The target is a ferredoxin family protein from the TACK group.

Target sequence: MSEKEYDGIPRSKIPWDPIIDYERCTTCNKCVEFCHVGAFASKKEEGSRKTVVKPNKCIVFCRGCEDICPTGAITHPSEKQTQKIIDKLKTKKEV

Starting minibinder: MSESAWRHFAGLFGGVMPKSDRKELIRLAKRYPENKEKIVRLAAKYASQIQAPMLRNFLDLIKDNYSPEDVRQLSEVIDAVLAAAEALNQ

In silico complex, binder last:
């Protein structure tokens, strides 16, 4: 199956994944239940569960999970920087 | 109406729409379609700061994750928001 695209750019080339601050995260997994595109998962690690990010699943520029997290542990990259990367990729695609 | 679907939609505006407006959008969605026009006006205030490909990408991705009714309702709103944003640019 071909990779999903954002504005003609393959999703895997666009750096827009959630970032978890594990100092704040309580492993409540509300983000896992919320994000139906599968940007989060619960993973066993040394006898305990850990919430992890699945790469390239988050909808580009979506921040919905930030409102869901009760401790404010989730952030995203800079929208400006991500848009600059997208713009550069579009210019190279002229070839 | 699925509150989860509408919370996800409101989250697309998380970088530009104030939290109070995101909460209001979800409150209005509880009485869809009665509040459709109000929802569209609210979202359209910020639509020029949202990339249109983001809204279309959202629609493509939710088709597999939400009921056809949720998808239909959100598609109607997104189409109306994009149309409103286009008119404001003219």

Every structure and binding effect described here is predicted by computation rather than measured.

## Mutant 1: Pro53Asp + Met54Tyr

The starting binder is our first template. In its helix 4, Pro53 rests on target Tyr6 and Asp7, and Met54 on Phe61. With both mutations, predicted affinity falls, and the template stays. No reliable pose emerges. Aspartate may repel target Asp7, but neither mutation is tested alone.

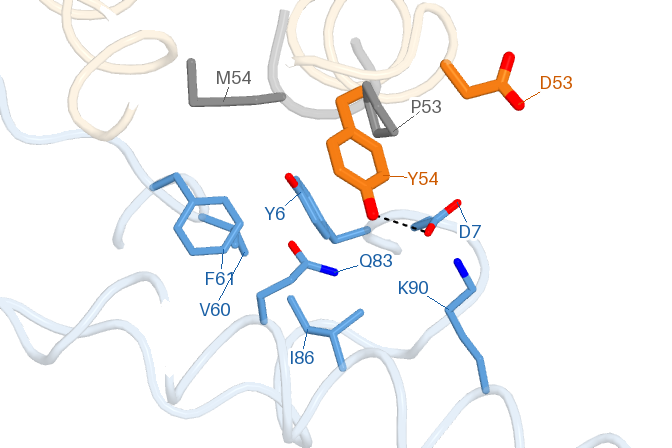
Pro53Asp + Met54Tyr near target Tyr6, Asp7 and Phe61, with old side chains gray, new ones orange and target residues blue. Here and below, any dashes link polar atoms that lie close in one sampled model; the text counts only contacts that most of the models share.

## Mutant 2: Phe58Arg

Binder Phe58, in helix 4, lies against target Ile59. Arginine here seems unfavorable to predicted binding and is dropped. The binder's placement becomes uncertain, plausibly because a charged group is costly to bury against isoleucine.

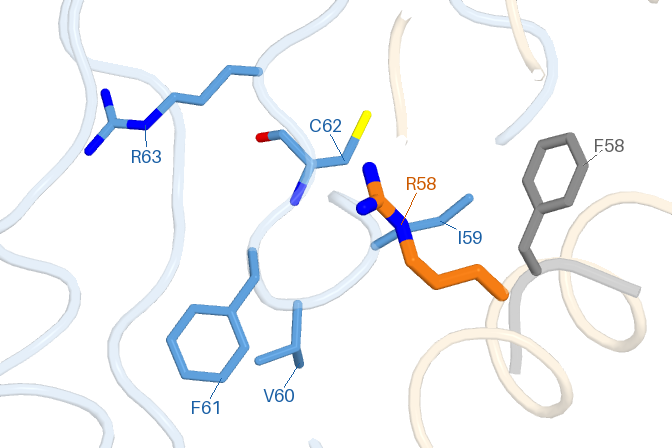
Phe58Arg near target Ile59, Val60 and Phe61.

## Mutant 3: Leu61Met

Binder Leu61, in helix 4, touches target Lys4 and Ile59. Methionine yields a binder expected to grip more firmly, and this becomes the template. Both contacts persist, and binder Met54 now reaches target Tyr6. A flexible, unbranched chain may fit this surface better.

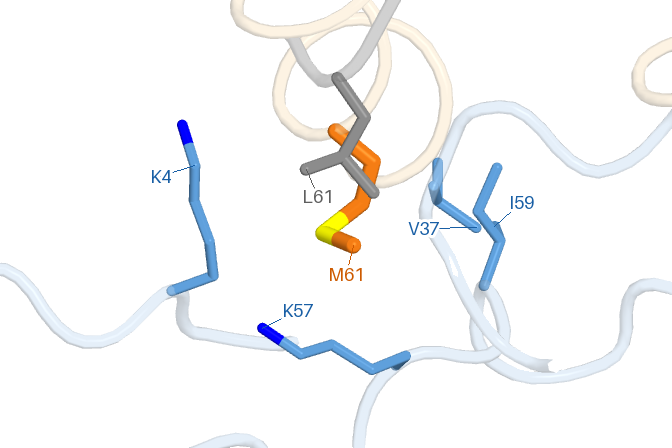
Leu61Met beside target Lys4 and Ile59.

## Mutant 4: Arg22Lys

Binder Arg22, in helix 2, forms a salt bridge with target Asp67. The predicted effect of lysine is unfavorable, so arginine stays. The bridge survives, though binder Asn57 loses its hydrogen bond to the backbone of target Glu5. Charge alone seems insufficient: arginine's broad guanidinium group may pair better with a carboxylate.

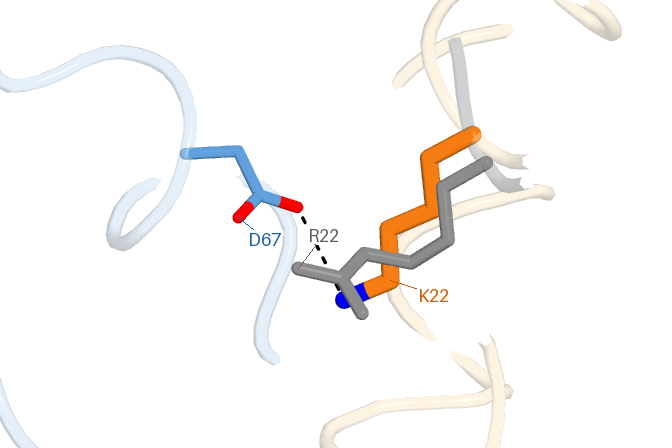
Arg22Lys beside target Asp67.

## Mutant 5: Gly14Ser + Tyr66His

Both positions lie in binder loops: Gly14 grazes target Arg63, and Tyr66 leans on target His36. The computed binding call is a loss, and the pair is dropped. Ser14 makes only glancing contact, while His66 still meets target His36. Binder Gly11 loses its backbone hydrogen bond to target Arg63, which may matter, though either mutation could be responsible.

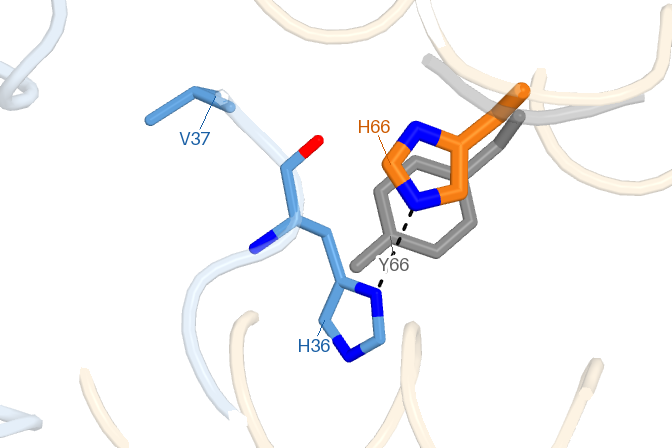
Tyr66His beside target His36 and Val37.

## Mutant 6: Gly11Tyr

Binder Gly11, in helix 1, bonds backbone to backbone with target Arg63. Should the binder carry tyrosine here, its affinity is expected to hold about steady, so the template stays. The ring meets target Phe34, Gly64 and Ile68, but the backbone bond disappears. New packing may roughly repay that loss.

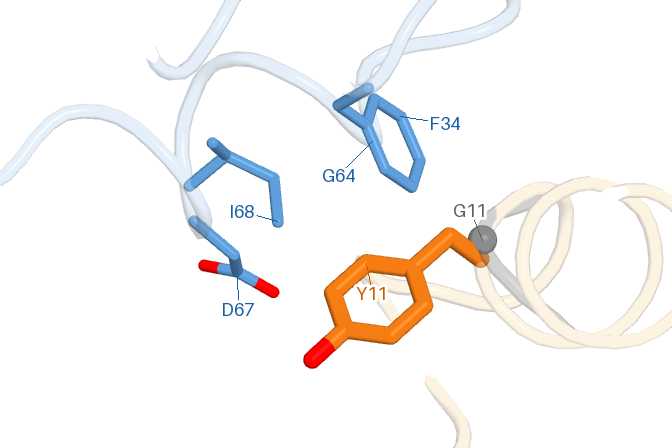
Gly11Tyr among target Phe34, Gly64 and Ile68.

## Mutant 7: Gly11Ser + Leu12Met

Binder Gly11 bonds to the backbone of target Arg63, and its neighbor Leu12 touches target Cys62. Together the mutations seem strongly unfavorable to predicted binding and are discarded. There is no dependable pose to explain why. Position 11 tolerates tyrosine, so simple crowding there is an unlikely cause.

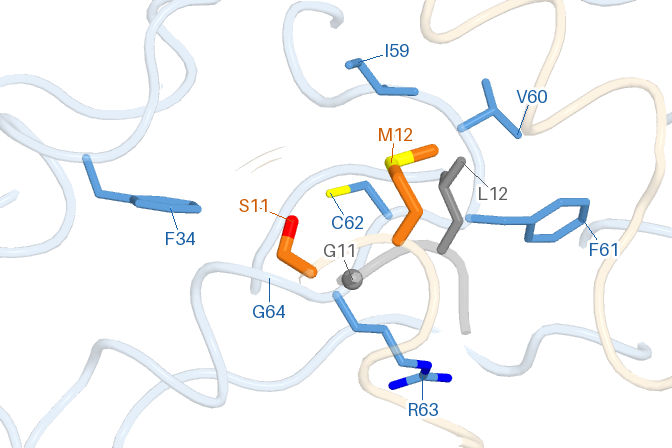
Gly11Ser + Leu12Met near target Cys62, Arg63 and Gly64.

## Mutant 8: Asn57Gly + Phe58Trp

In helix 4, binder Asn57 hydrogen-bonds to the backbone of target Glu5 and touches Tyr6, while binder Phe58 meets target Ile59. The pair yields a far weaker predicted grip and is dropped. The pose is unresolved. Glycine removes a bonding side chain and may loosen the helix, while tryptophan may be too bulky.

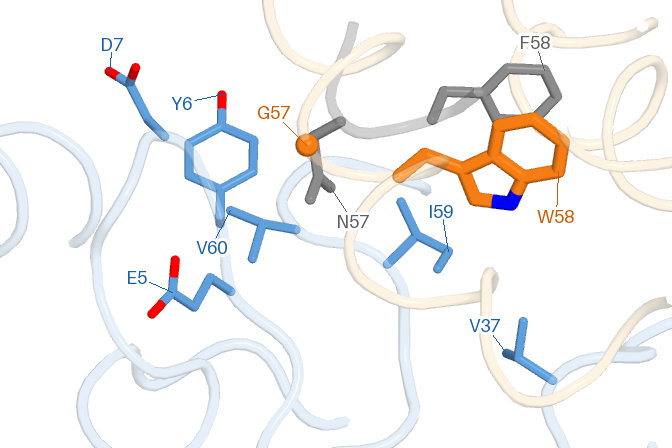
Asn57Gly + Phe58Trp near target Glu5, Tyr6 and Ile59.

## Mutant 9: Asn57Lys

Now binder Asn57, the partner of target Glu5 and Tyr6, changes alone. The modelled effect is strongly unfavorable, and asparagine stays. No trustworthy pose results. Despite the target's nearby acidic residues, lysine is probably too long to replace a short contact with the backbone.

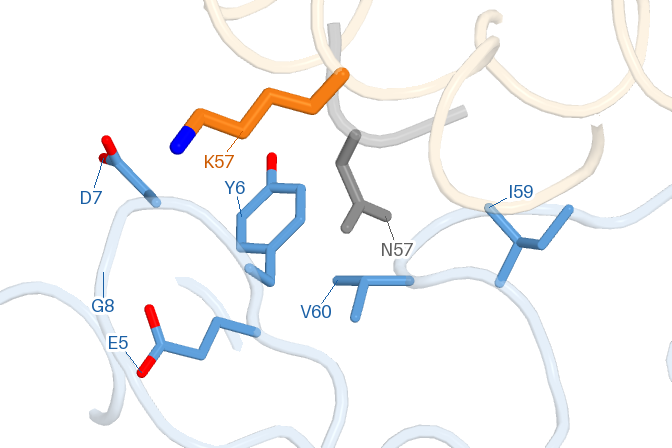
Asn57Lys near target Glu5, Tyr6 and Asp7.

## Mutant 10: Met54Arg

Binder Met54 lies against target Tyr6 and Phe61. The predicted binding call for arginine is a gain, and it joins the template. Arg54 keeps both ring contacts, adding a salt bridge to target Glu79 and a hydrogen bond from its own backbone to Tyr6. Its long stem likely stands in for methionine while its tip reaches a complementary charge.

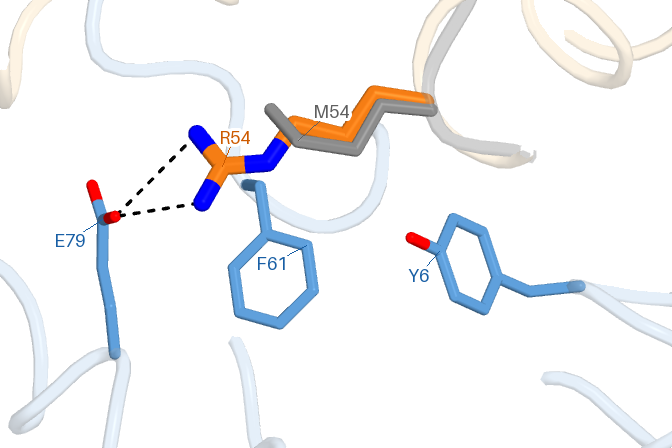
Met54Arg with target Tyr6, Phe61 and Glu79.

## Mutant 11: Arg7Leu + Arg22Tyr

Binder Arg7, in helix 1, contacts target Phe34 and Ile68, while binder Arg22 pairs with target Asp67. With both mutations, predicted affinity falls sharply, so both arginines stay. Leu7 no longer reaches Ile68, and Tyr22 trades the salt bridge for a hydrogen bond and packing against Asp67. Either loss could contribute.

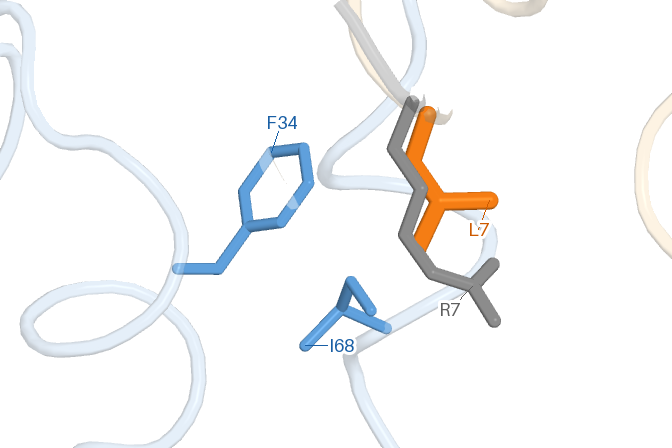
Arg7Leu beside target Phe34 and Ile68.

## Mutant 12: Arg7Tyr

Here binder Arg7, resting on target Phe34 and Ile68, is replaced alone. Tyrosine appears unfavorable to computed binding and is set aside. It keeps both contacts and adds target Asp67, so lost packing is no explanation. Positive charge near that aspartate may matter.

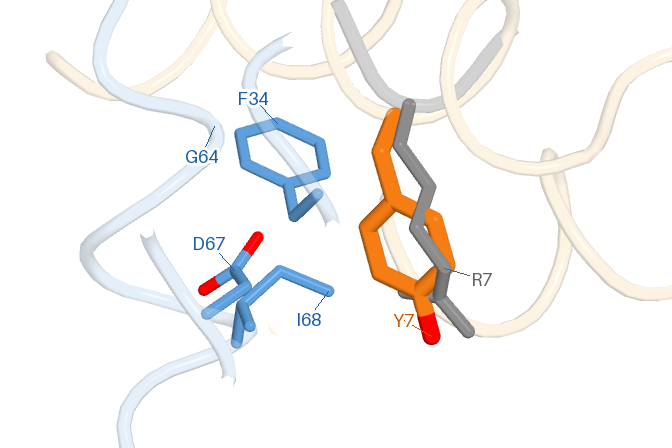
Arg7Tyr among target Phe34, Asp67 and Ile68.

## Mutant 13: Gln51His

Gln51, in a binder loop, touches target Gln83 in this template. Histidine yields a binder predicted to grip about as firmly, and glutamine stays. His51 makes the same contact, suggesting that either polar side chain serves.

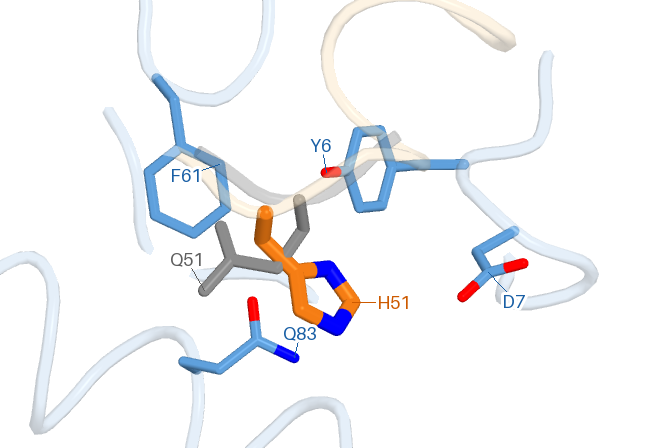
Gln51His near target Phe61 and Gln83.

## Mutant 14: Asn57Met

Binder Asn57 touches target Tyr6 and, in this template, hydrogen-bonds to the backbone of Asp7. The prediction for methionine is unfavorable, and it is dropped. Met57 contacts target Tyr6, Arg11 and Val60 but lacks the hydrogen bond. Broader packing apparently cannot replace that polar link.

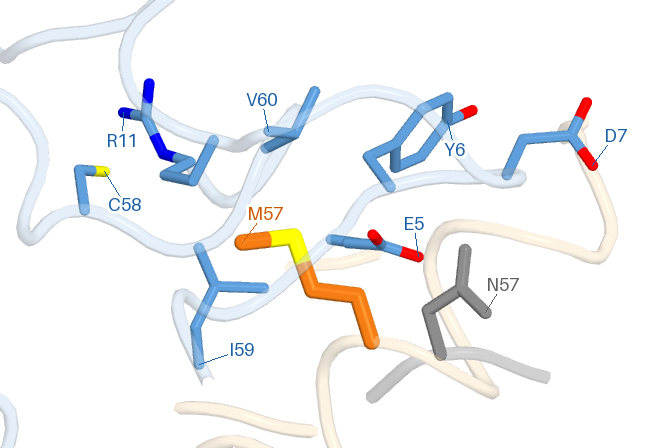
Asn57Met among target Tyr6, Asp7, Arg11 and Val60.

## Mutant 15: Asn57Asp

Binder Asn57, against target Tyr6 and Asp7, now becomes its acidic counterpart. The computed binding call is essentially no change, so the template stays. Asp57 loses the Tyr6 packing but keeps a hydrogen bond to the Asp7 backbone. Compared with lysine and methionine, this suggests that a short, polar side chain is what counts.

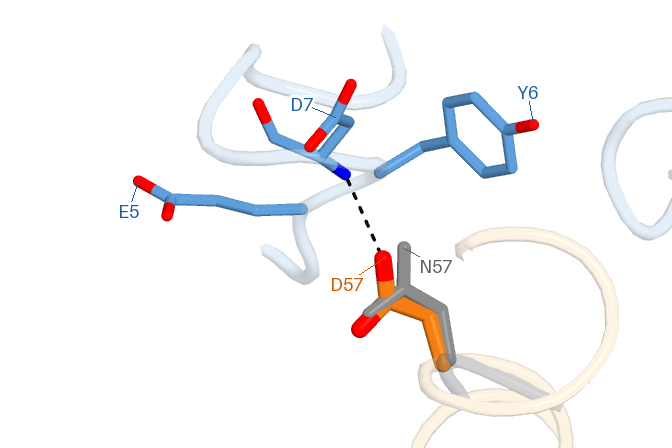
Asn57Asp beside target Glu5, Tyr6 and Asp7.

## Mutant 16: Tyr66Trp

Binder Tyr66 sits against target His36. Should tryptophan replace it, affinity is expected to fall, so tyrosine stays. Trp66 adds a hydrogen bond to His36, but binder Arg7 loses target Ile68, and binder His8 loses target Cys35 and Ile59. The larger ring may unsettle the seating of helix 1.

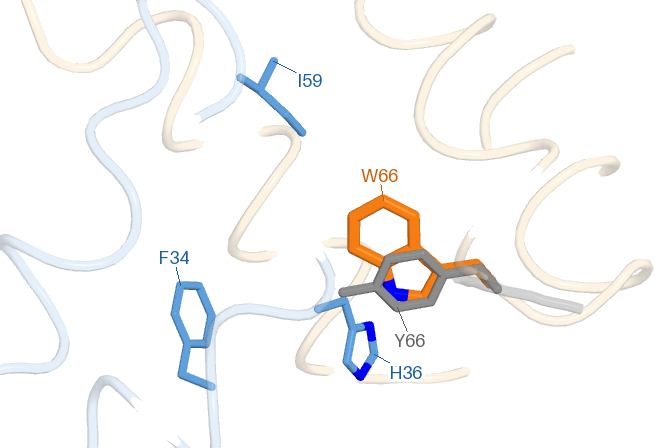
Tyr66Trp near target Phe34, His36 and Ile59.

## Mutant 17: Phe58Met + Asn65His

Binder Phe58 contacts target Ile59. Asn65, in a binder loop, touches target His36 and Val37 and hydrogen-bonds to the His36 backbone. The pair seems favorable to predicted binding and enters the template. Both new residues preserve these contacts, while binder Asn57 switches its hydrogen bond from target Asp7 back to Glu5. The contacts do not explain the gain, and neither mutation can be credited alone.

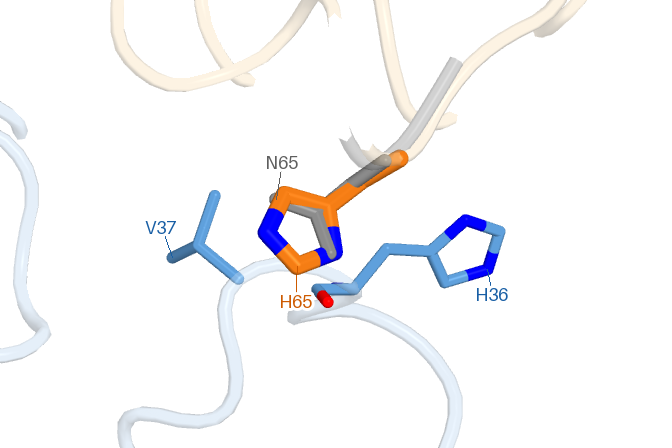
Asn65His beside target His36 and Val37.

## Mutant 18: Arg22Phe

Binder Arg22 is salt-bridged to target Asp67. Phenylalanine yields a far weaker modelled grip and is discarded. The ring lies against target Gly64, Asp67 and Ile68, and the pose shifts, rearranging the contacts of helix 1. The charge pair probably helps hold the binder in register.

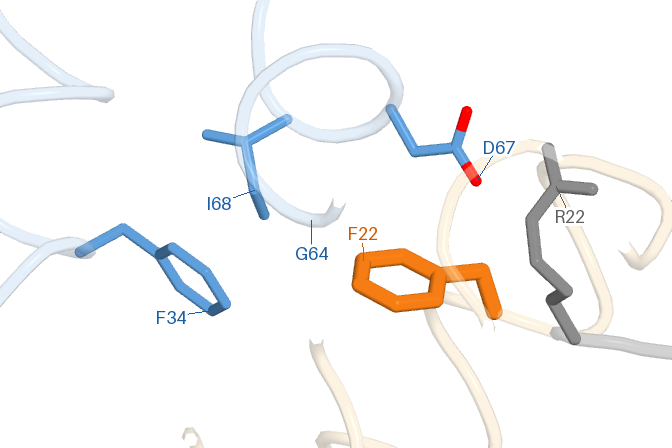
Arg22Phe among target Gly64, Asp67 and Ile68.

## What this target wants from a binder

The best design carries Met54Arg + Phe58Met + Leu61Met + Asn65His and is predicted to bind far better than the start, with a confidently modelled interface.

Final sequence: MSESAWRHFAGLFGGVMPKSDRKELIRLAKRYPENKEKIVRLAAKYASQIQAPRLRNMLDMIKDHYSPEDVRQLSEVIDAVLAAAEALNQ

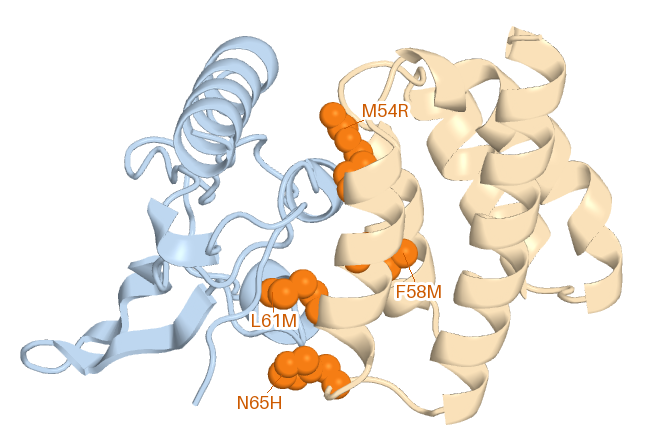
The final complex, with the target pale blue, the binder pale orange and side chains that differ from the start as orange spheres.

The predictions favor arginine at binder positions 22 and 54, facing target Asp67 and Glu79, and at 7, across target Phe34 and Ile68. Around target Ile59 they favor flexible, nonpolar side chains: methionine at 61 and at 58, the latter tested only alongside His65. Binder His65 and Tyr66 cover target His36, while position 57 prefers a short, polar residue that can bond to the target backbone.

The final model also rests on binder His8 and Leu12 against target Cys62, binder Gly11 against the backbone of target Arg63, and binder Pro53 against target Tyr6 and Asp7. Binder Asp60 and Asp64 form salt bridges with target Lys4.

The predictions argue against replacing binder Arg7 or Arg22, and against long side chains at 57, arginine at 58 or tryptophan at 66. Extra contacts alone are a poor guide, especially when they cost a salt bridge or a hydrogen bond to the backbone.